Side chains at an antibody interface with RsfS

A surface rich in aromatic and aliphatic side chains, with acidic groups scattered among them, poses a double problem: a binder must cover the oily parts closely without leaving polar groups stranded away from water. The site considered here, on the bacterial ribosomal silencing factor RsfS, is such a surface, built from helices, strands and loops. The binder was an antibody Fv.

Target sequence: MKKKISLKAAISKKAMNISLLDLRGFSNFTDYFLIMSGSSDRHTQAIAQEILTKMKEHGYSPIGIEGFNQGHWILLDYGDLVIHIFFEPIRAYYDLEGLWIEVPRIDWQKLYSLKGED

Starting design: VH: QVQLQESGPGLVKPSETLSLTCTVSGFLMIFYFWHWVRQAPGKGLEWLGVISAFGGTKYNTPFTSRLTISVDTSKNQFSLKLSSVTAADTAVYYCARQLALVIDHWGQGTLVTVSS VL: EIVLTQSPDFQSVTPKEKVTITCRASQSIMDWLHWYQQKPDQSPKLLIKHATTLVSGIPSRFSGSGSGTDFTLTINSLEAEDAATYYCQQSLYFPFTFGQGTKLEIK

The two are predicted to dock like this:
């Protein structure tokens, strides 16, 4: 439910480079990281705000929010789902694929198609 | 409340391996990056390296041949090993937590003295 | 590697005075500069994040300014408890780097 809502919101705001990481083999406390990029700090903020709005409409509030005001690396913590929204150059420079290299990726386009069937 | 606590031997002989563990309490390691930073007596802060909860690392260039950082999320711990130590490695060693772009929490620090 | 150069290295100050500490980066780090306070025998404590954002629980007498290469930490009315060493730190580029520190003493 949370993943579907977040993905639809992110896509509606043209979020880029969306990656869904499966943490169930690595953590007992959170199941997924959802990672995406924006082309500017204002774009990352717009993506984050749309996610916050759509999640609230479905009764979900974040446990924590970090980095919103700067828009460089925004973290939305929903417990079993943690959403990372990067200004794209930061994502590339921090080499996040290298830091999270062993985490399996889920085909989010397949997950989105499940939501798009209605 | 987040707490970080360094532990390990306070005295290490030259040429041996310095080994420290940081225990994290009150928090899940997977949301953050975990750092080691040291401070030689009377000197400034020196960044050593970082590890994700999933084992990915980056090391400061002078240490790439001697430094290993590892993580055990089942114990809420991450560790530092520094091989072939000399007196120049005498320092207070801090573990620290990074949230997003900011190191926001530090351990108390532990002094490690390298001496014969 | 990004070199951060603080000024001054040391300053002896009277309570209630305004204190200014500068940090200069060897190349642009945008606003990814953070300020830490370290009291004797204590670990560093985050004061200011992203050049200008005061951390919750930090007294409002502390403020930060700047972007790019030139950054300033200001203590508007120094209190005795502010005697400490202050470090700037950048998080844009690995390796993370710190300034050499600025030690403040109370006269």
């Amino acid at each position: 439910m949370k993943k579907k809502i977040s993905l639809k919101a992110a896509i509606s705001k043209k979020a880029m480079n969306i990656s869904l990481l499966d943490l169930r083999g690595f953590s007992n406390f959170t199941d997924y990281f959802l990672i995406m990029s924006g082309s500017s700090d204002r774009h990352t903020q717009a993506i984050a705000q749309e996610i916050l709005t759509k999640m609230k409409e479905h009764g979900y509030s974040p446990i924590g929010i970090e980095g919103f005001n700067q828009g460089h690396w925004i973290l939305l913590d929903y417990g079993d789902l943690v959403i990372h929204i990067f200004f794209e150059p930061i994502r590339a420079y921090y080499d996040l694929e290298g830091l999270w290299i062993e985490v399996p990726r889920i085909d989010w386009q397949k997950l989105y198609s499940l939501k798009g069937e209605d | 409340q987040v707490q970080l606590q360094e532990s390990g031997p306070g005295l290490v002989k030259p040429s041996e391996t310095l080994s420290l563990t940081c225990t994290v309490s009150g928090f899940l390691m997977i949301f953050y990056f975990w750092h080691w930073v040291r401070q030689a007596p009377g000197k400034g802060l020196e960044w050593l390296g970082v590890i994700s909860a999933f084992g990915g690392t980056k090391y400061n260039t002078p240490f790439t041949s001697r430094l290993t950082i590892s993580v055990d999320t089942s114990k809420n711990q991450f560790s530092l090993k520094l091989s072939s130590v000399t007196a120049a490695d005498t320092a207070v060693y801090y573990c620290a937590r990074q949230l997003a772009l900011v190191i926001d929490h530090w351990g108390q620090g532990t002094l490690v003295t390298v001496s014969s | 590697e990004i070199v951060l150069t603080q000024s001054p290295d040391f300053q002896s100050v009277t309570p209630k005075e305004k204190v200014t500490i500068t940090c200069r980066a060897s190349q642009s780090i945008m606003d990814w500069l953070h300020w830490y306070q370290q009291k004797p025998d204590q670990s560093p404590k985050l004061l200011i994040k992203h050049a200008t954002t005061l951390v919750s629980g930090i007294p409002s007498r502390f403020s930060g300014s700047g972007s790019g290469t030139d950054f300033t930490l200001t203590i508007n009315s120094l209190e005795a408890e502010d005697a400490a060493t202050y470090y700037c730190q950048q998080s844009l580029y690995f390796p993370f780097t710190f300034g050499q520190g600025t030690k403040l003493e109370i006269k």

All structures and binding outcomes were computational estimates, and none was measured. Binder residues are marked VH or VL and numbered sequentially along each chain, without an antibody numbering scheme. Each trial modified the working design, meaning the best variant up to that point.

Trial 1 made VH K58→Y in CDR-H2, and the variant was predicted to be a better binder than the starting design. The lysine had formed a salt bridge with target D95 and rested against target L99, whereas the tyrosine lay against target E97. Elsewhere VH I30 gained target F33 and VH V50 gained target L99, while VH L101 left target W73 and VL F96 left target Y94. The new packing may have outweighed the lost charge pair. This became the working design.

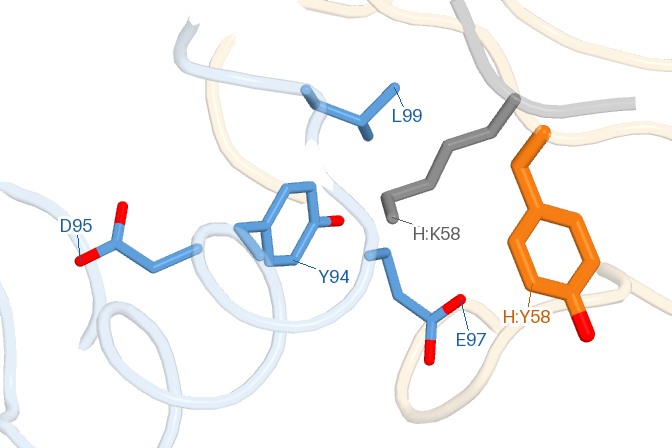
VH K58→Y, with the old side chain in gray, the new one in orange, and target Y94, D95, E97 and L99 in blue. Only one of the repeated predictions is pictured each time, with dashes for its possible hydrogen bonds; some don't hold up in repeat predictions, and the text doesn't count them.

Trial 2 combined VH F31→W + VH Y58→H, which the modeling suggested greatly loosened binding. In CDR-H1, VH F31 had nestled among target T30, F33 and V82, while VH Y58 had met target E97. Neither replacement could be placed reliably, so no new contacts explain the loss. The pair was dropped.

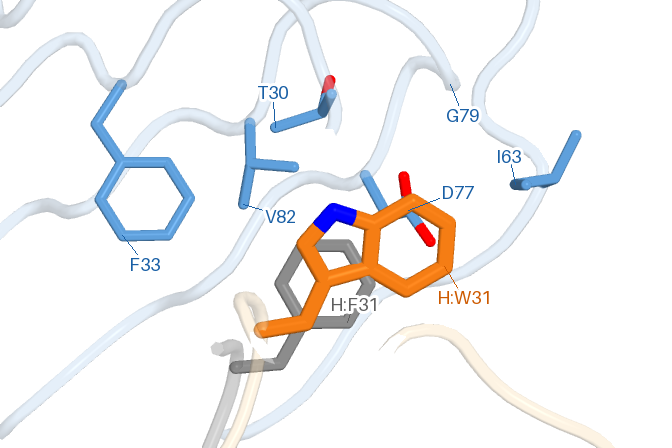
VH F31→W near target T30, F33, D77 and V82.

Trial 3, VL Y93→F in CDR-L3, brought a predicted loss of affinity. Both rings leaned on target Y93, but VH V50 lost target L99 and VH L101 lost target Y94. Why removing a hydroxyl should have these effects was unclear, and the tyrosine stayed.

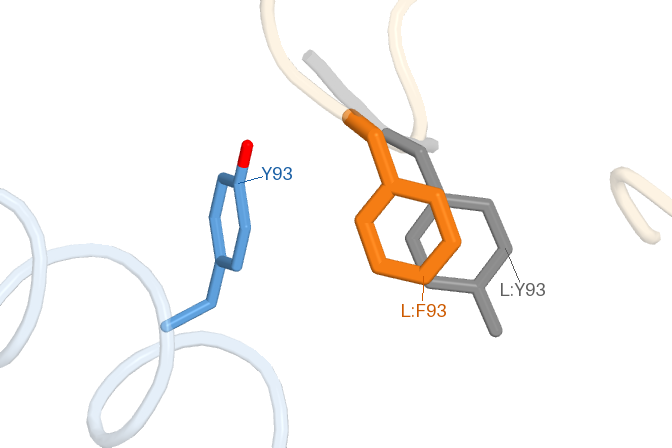
VL Y93→F beside target Y93.

Trial 4 made VH Y58→K + VL Y93→R, giving a predicted better binder than the working design. The lysine recovered target L99 and the salt bridge to target D95, and the arginine lay along target Y93. VL S91 gained a backbone hydrogen bond to target Y94, while VL F94 lost one to target Y93. Both substitutions were kept. The result differed from the start only by VL R93, so the net gain belongs to that residue, perhaps because a flat, positively charged guanidinium group suits an aromatic neighbor.

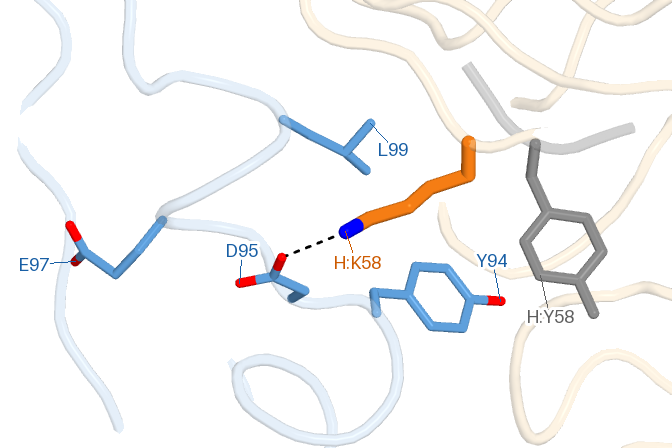
VH Y58→K with target Y94, D95, E97 and L99.

Trial 5 paired VH L101→F + VL L92→F, and the modeled complex pointed to much looser binding. In CDR-H3, VH F101 retained the leucine's partners, target H72, I90 and Y94, and added target W73. VL F92 still touched target Y93. However, VH A100, VL W32 and VL H50 lost target W73, Y93 and Q70, respectively. One or both rings may have displaced their neighbors, and neither was kept.

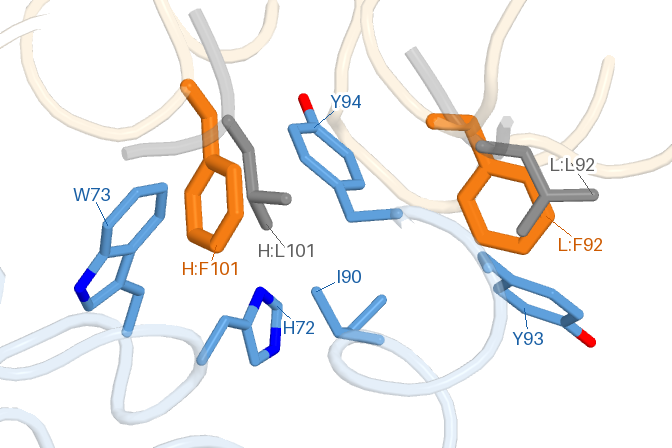
VH L101→F + VL L92→F among target H72, W73, I90, Y93 and Y94.

Trial 6 tested VH L101→W alone, and predicted affinity fell. The tryptophan met target G67 and W73 in place of target H72, I90 and Y94, and VL W32 again lost target Y93. The indole was probably too large for the space that the leucine filled, and the working design kept leucine.

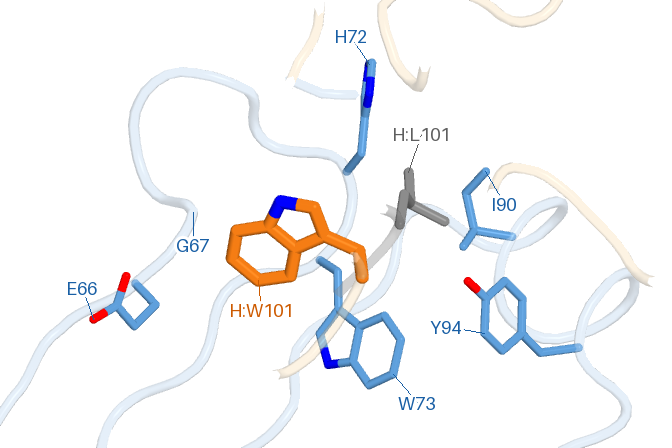
VH L101→W with target G67, H72, W73, I90 and Y94.

Trial 7 introduced VH F54→D + VH Q98→S, a variant expected to bind far worse than the working design. VH F54 had occupied a hydrophobic cluster of target L23, F26, F33, W100 and V103, and VH Q98 had hydrogen-bonded to target Y94. The model gave no trustworthy arrangement for the replacements. Burying a carboxylate among oily groups is generally costly, and serine has less reach than glutamine, so either could have contributed. Both were discarded.

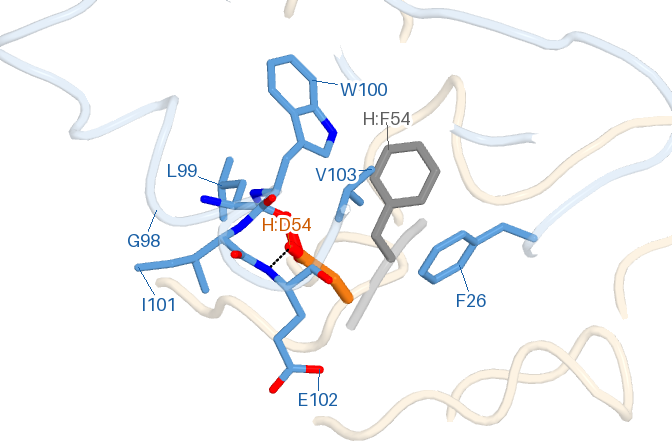
VH F54→D near target F26, L99, W100 and V103.

Trial 8 made VH A100→Y + VL S91→D, which sharply weakened binding in the model. The alanine had sat against target W73, but the tyrosine reached target E66 and L75 instead. VL D91 preserved the backbone hydrogen bond to target Y94. Meanwhile VH L101 exchanged target I90 and Y94 for target W73, suggesting that added bulk, added charge or both had disturbed CDR-H3. The working design stood.

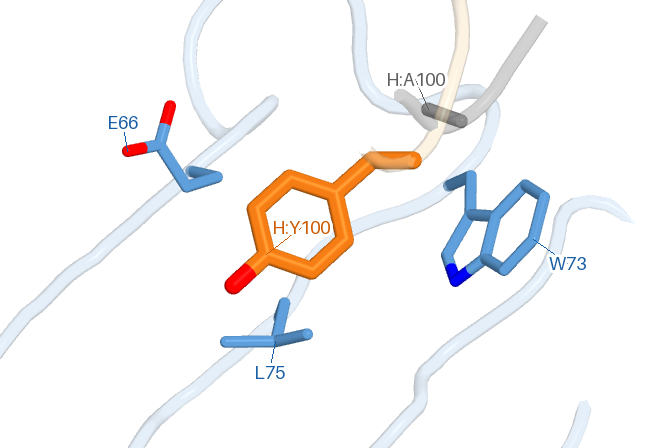
VH A100→Y with target E66, W73 and L75.

Trial 9, VH F33→M + VH G56→F, produced a large predicted affinity loss. The VH F33 ring had joined target W73, Y94, L96, L99 and W100, of which methionine retained only L99. VH F56 pressed on target G98 and L99, which glycine had merely grazed, but VH K58 lost its salt bridge. Removing such a central ring is a plausible cause, although the pairing prevents separate blame. Neither substitution was retained.

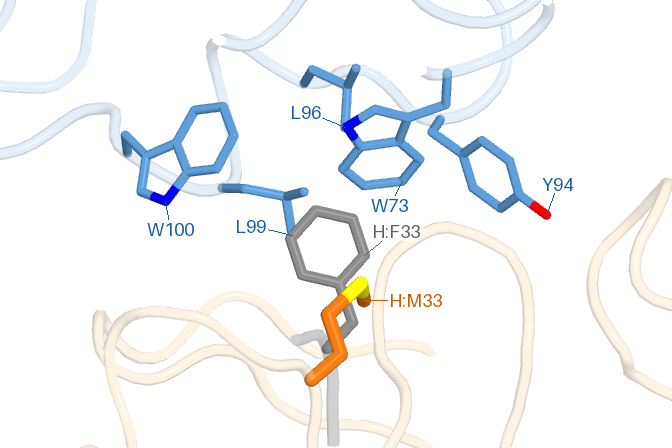
VH F33→M among target W73, Y94, L96, L99 and W100.

Trial 10 made VH K58→M, and this variant was computed to be a worse binder than the working design. Methionine still touched target L99 but could not pair with target D95. Tyrosine had done well without that salt bridge in trial 1, so the likely difficulty was giving it up with no new contact in return. Lysine stayed.

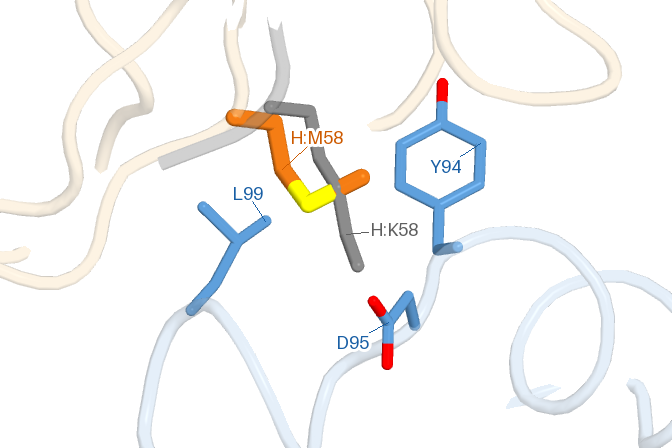
VH K58→M with target Y94, D95 and L99.

Trial 11 made VH F31→L, and the modeled complex suggested tighter binding. In the working design the phenylalanine had touched target D77 and V82. Leucine kept only target V82, and VH L101 gained target W73. A smaller hydrophobic group may fit beside the valine without crowding the aspartate, a reading consistent with the tryptophan-containing pair of trial 2. The leucine was carried forward.

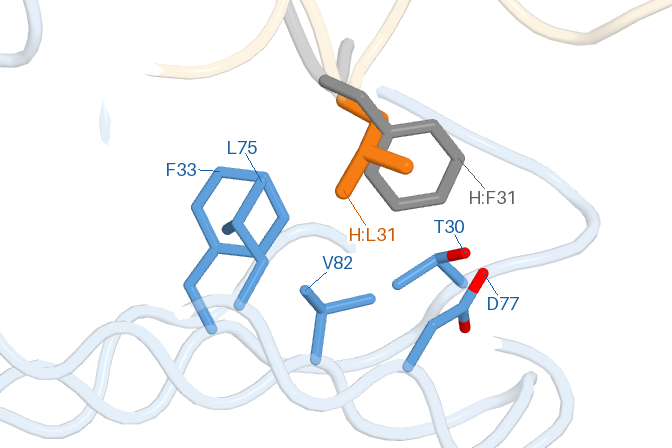
VH F31→L with target T30, F33, L75, D77 and V82.

Trial 12 combined VH Q98→M + VL F94→L and lowered predicted affinity. Methionine replaced the hydrogen bond to target Y94 with simple packing, and VL L94 held target Y94 but no longer reached target L99. VH F33 also lost target Y94. A new hydrogen bond from VL D31 to target H72 apparently did not compensate, and the pair was set aside.

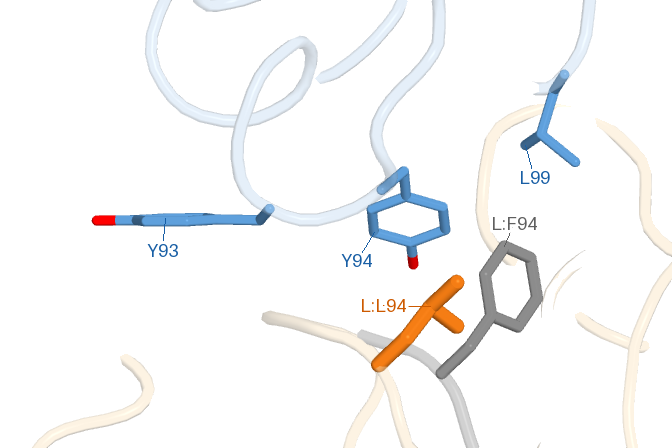
VL F94→L beside target Y93, Y94 and L99.

Trial 13 tested VL S91→R, predicted to be a far worse binder than the working design. The hydrogen bond to target Y94 survived, as it used the binder's backbone. Yet VH F33 and VH L101 both lost that tyrosine, and VL W32 shifted to it from target Y93. The long, charged side chain probably disrupted the place where the two chains met the target. Serine was retained.

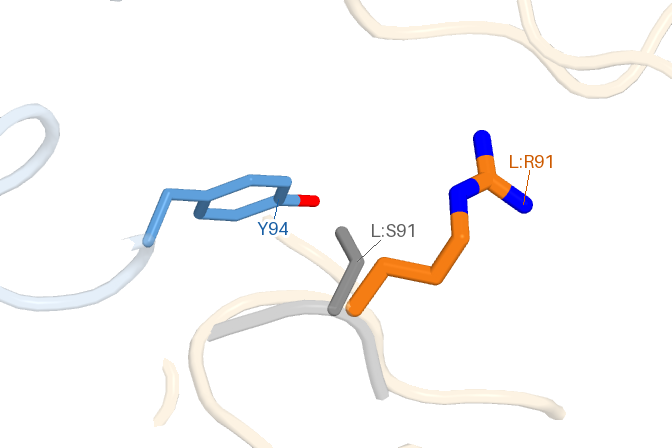
VL S91→R beside target Y94.

Trial 14 made VH S52→T + VL L92→Y, which tightened binding according to the modeled complex. Threonine traded the serine's hydrogen bond to the backbone of target L99 for packing against target L99 and W100. VL Y92 kept the leucine's contact with target Y93 and added a hydrogen bond to it. An extra methyl beside oily residues and a hydroxyl beside a tyrosine could each have helped, but their effects were not separated. Both entered the working design.

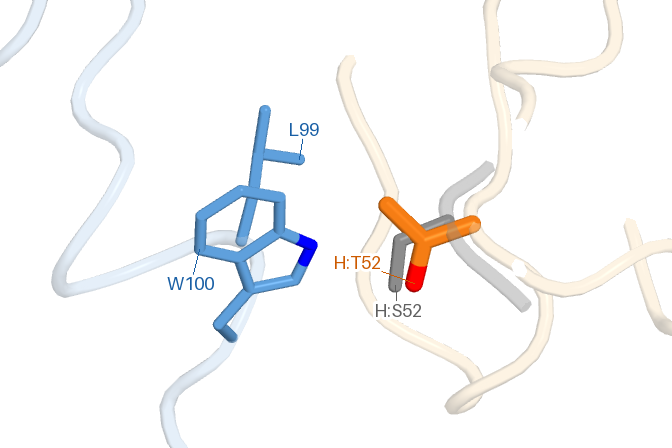
VH S52→T with target L99 and W100.

Trial 15, VH Q98→L, gave a predicted drop in affinity. The glutamine's hydrogen bond to target Y94 gave way to a glancing contact, and neighboring VH L99 lost target L75. This single substitution suggested that the polar amide offered something a hydrocarbon of similar size could not, and glutamine remained.

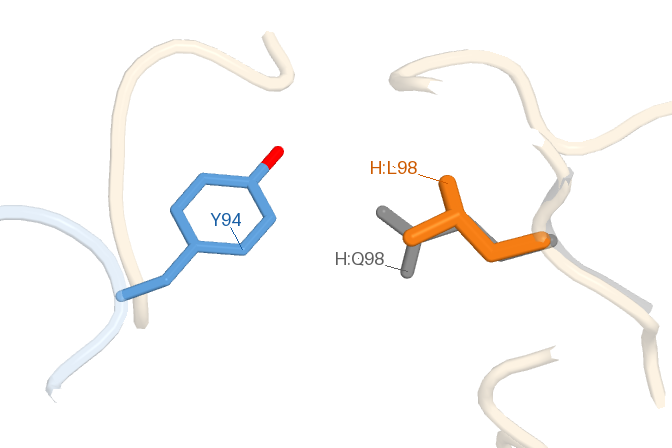
VH Q98→L beside target Y94.

Trial 16 joined VH Q98→W + VL Y92→M in a variant expected to be a much worse binder than the working design. Tryptophan lay against target W73 and Y94, and methionine against target Y93, but both former hydrogen bonds disappeared. VH I30, VH F33 and VH L99 also lost target T30, Y94 and L75, respectively. Crowding may have compounded the loss of polar contacts, and the pair was rejected.

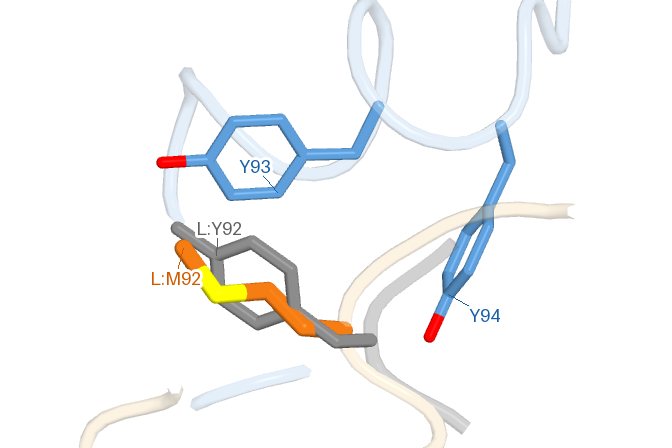
VL Y92→M with target Y93 and Y94.

Trial 17 made VL Y92→M + VL F94→L, and the model suggested essentially unchanged binding. Methionine touched target Y93 without the hydrogen bond, and leucine took over the ring's contact with target Y94. This tolerance points toward the VH Q98 substitutions as the main liabilities in trials 12 and 16, although the combinations differed. With no gain, the working design was left as it was.

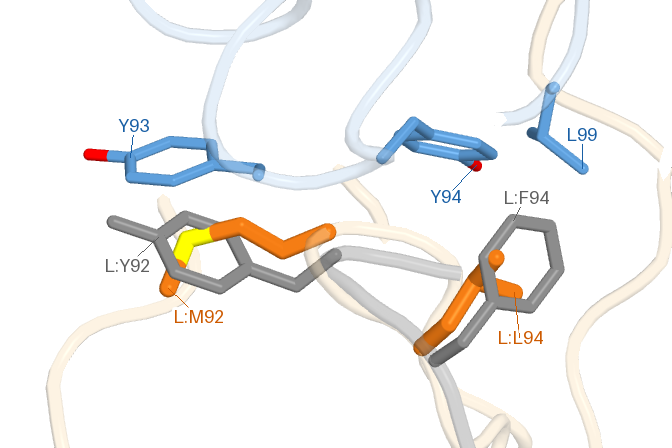
VL Y92→M + VL F94→L with target Y93, Y94 and L99.

The best design overall was that of trial 14, which was predicted to bind far better than the start and had a confidently modeled interface. It differed from the start by VH F31→L + VH S52→T + VL L92→Y + VL Y93→R.

Final design: VH: QVQLQESGPGLVKPSETLSLTCTVSGFLMILYFWHWVRQAPGKGLEWLGVITAFGGTKYNTPFTSRLTISVDTSKNQFSLKLSSVTAADTAVYYCARQLALVIDHWGQGTLVTVSS VL: EIVLTQSPDFQSVTPKEKVTITCRASQSIMDWLHWYQQKPDQSPKLLIKHATTLVSGIPSRFSGSGSGTDFTLTINSLEAEDAATYYCQQSYRFPFTFGQGTKLEIK

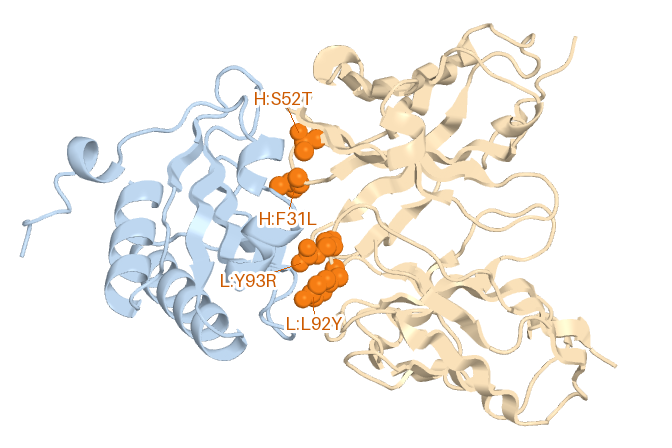
The whole final complex, with the target in pale blue, the binder in pale orange, and side chains that differ from the start as orange spheres.

Taken together, the predictions favored aromatic anchors surrounded by side chains of modest size. VH F33 lay among target W73, Y94, L96, L99 and W100, VH F54 filled the cluster around target F26 and W100, and VL W32, which was never varied, met target H72, I90 and Y93. Around them the models preferred leucine at VH 31 and VH 101, a small neutral serine at VL 91, and a glutamine at VH 98 able to hydrogen-bond to target Y94. They favored arginine at VL 93 against target Y93, and VH T52 with VL Y92 as a pair. VH 58 did well with either lysine paired to target D95 or tyrosine against target E97, while VL 92 and VL 94 together tolerated methionine and leucine.

The predictions argued against tryptophan at VH 101, arginine at VL 91, methionine at VH 58 and nonpolar replacements at VH 98. On the weaker evidence of paired substitutions, they also disfavored removing the rings of VH F33 or VH F54, enlarging VH A100, and placing tryptophan at VH 31 or aspartate at VL 91. Hydrophobic as this site is, a larger side chain often came with weaker predicted binding when its neighbors lost their own contacts.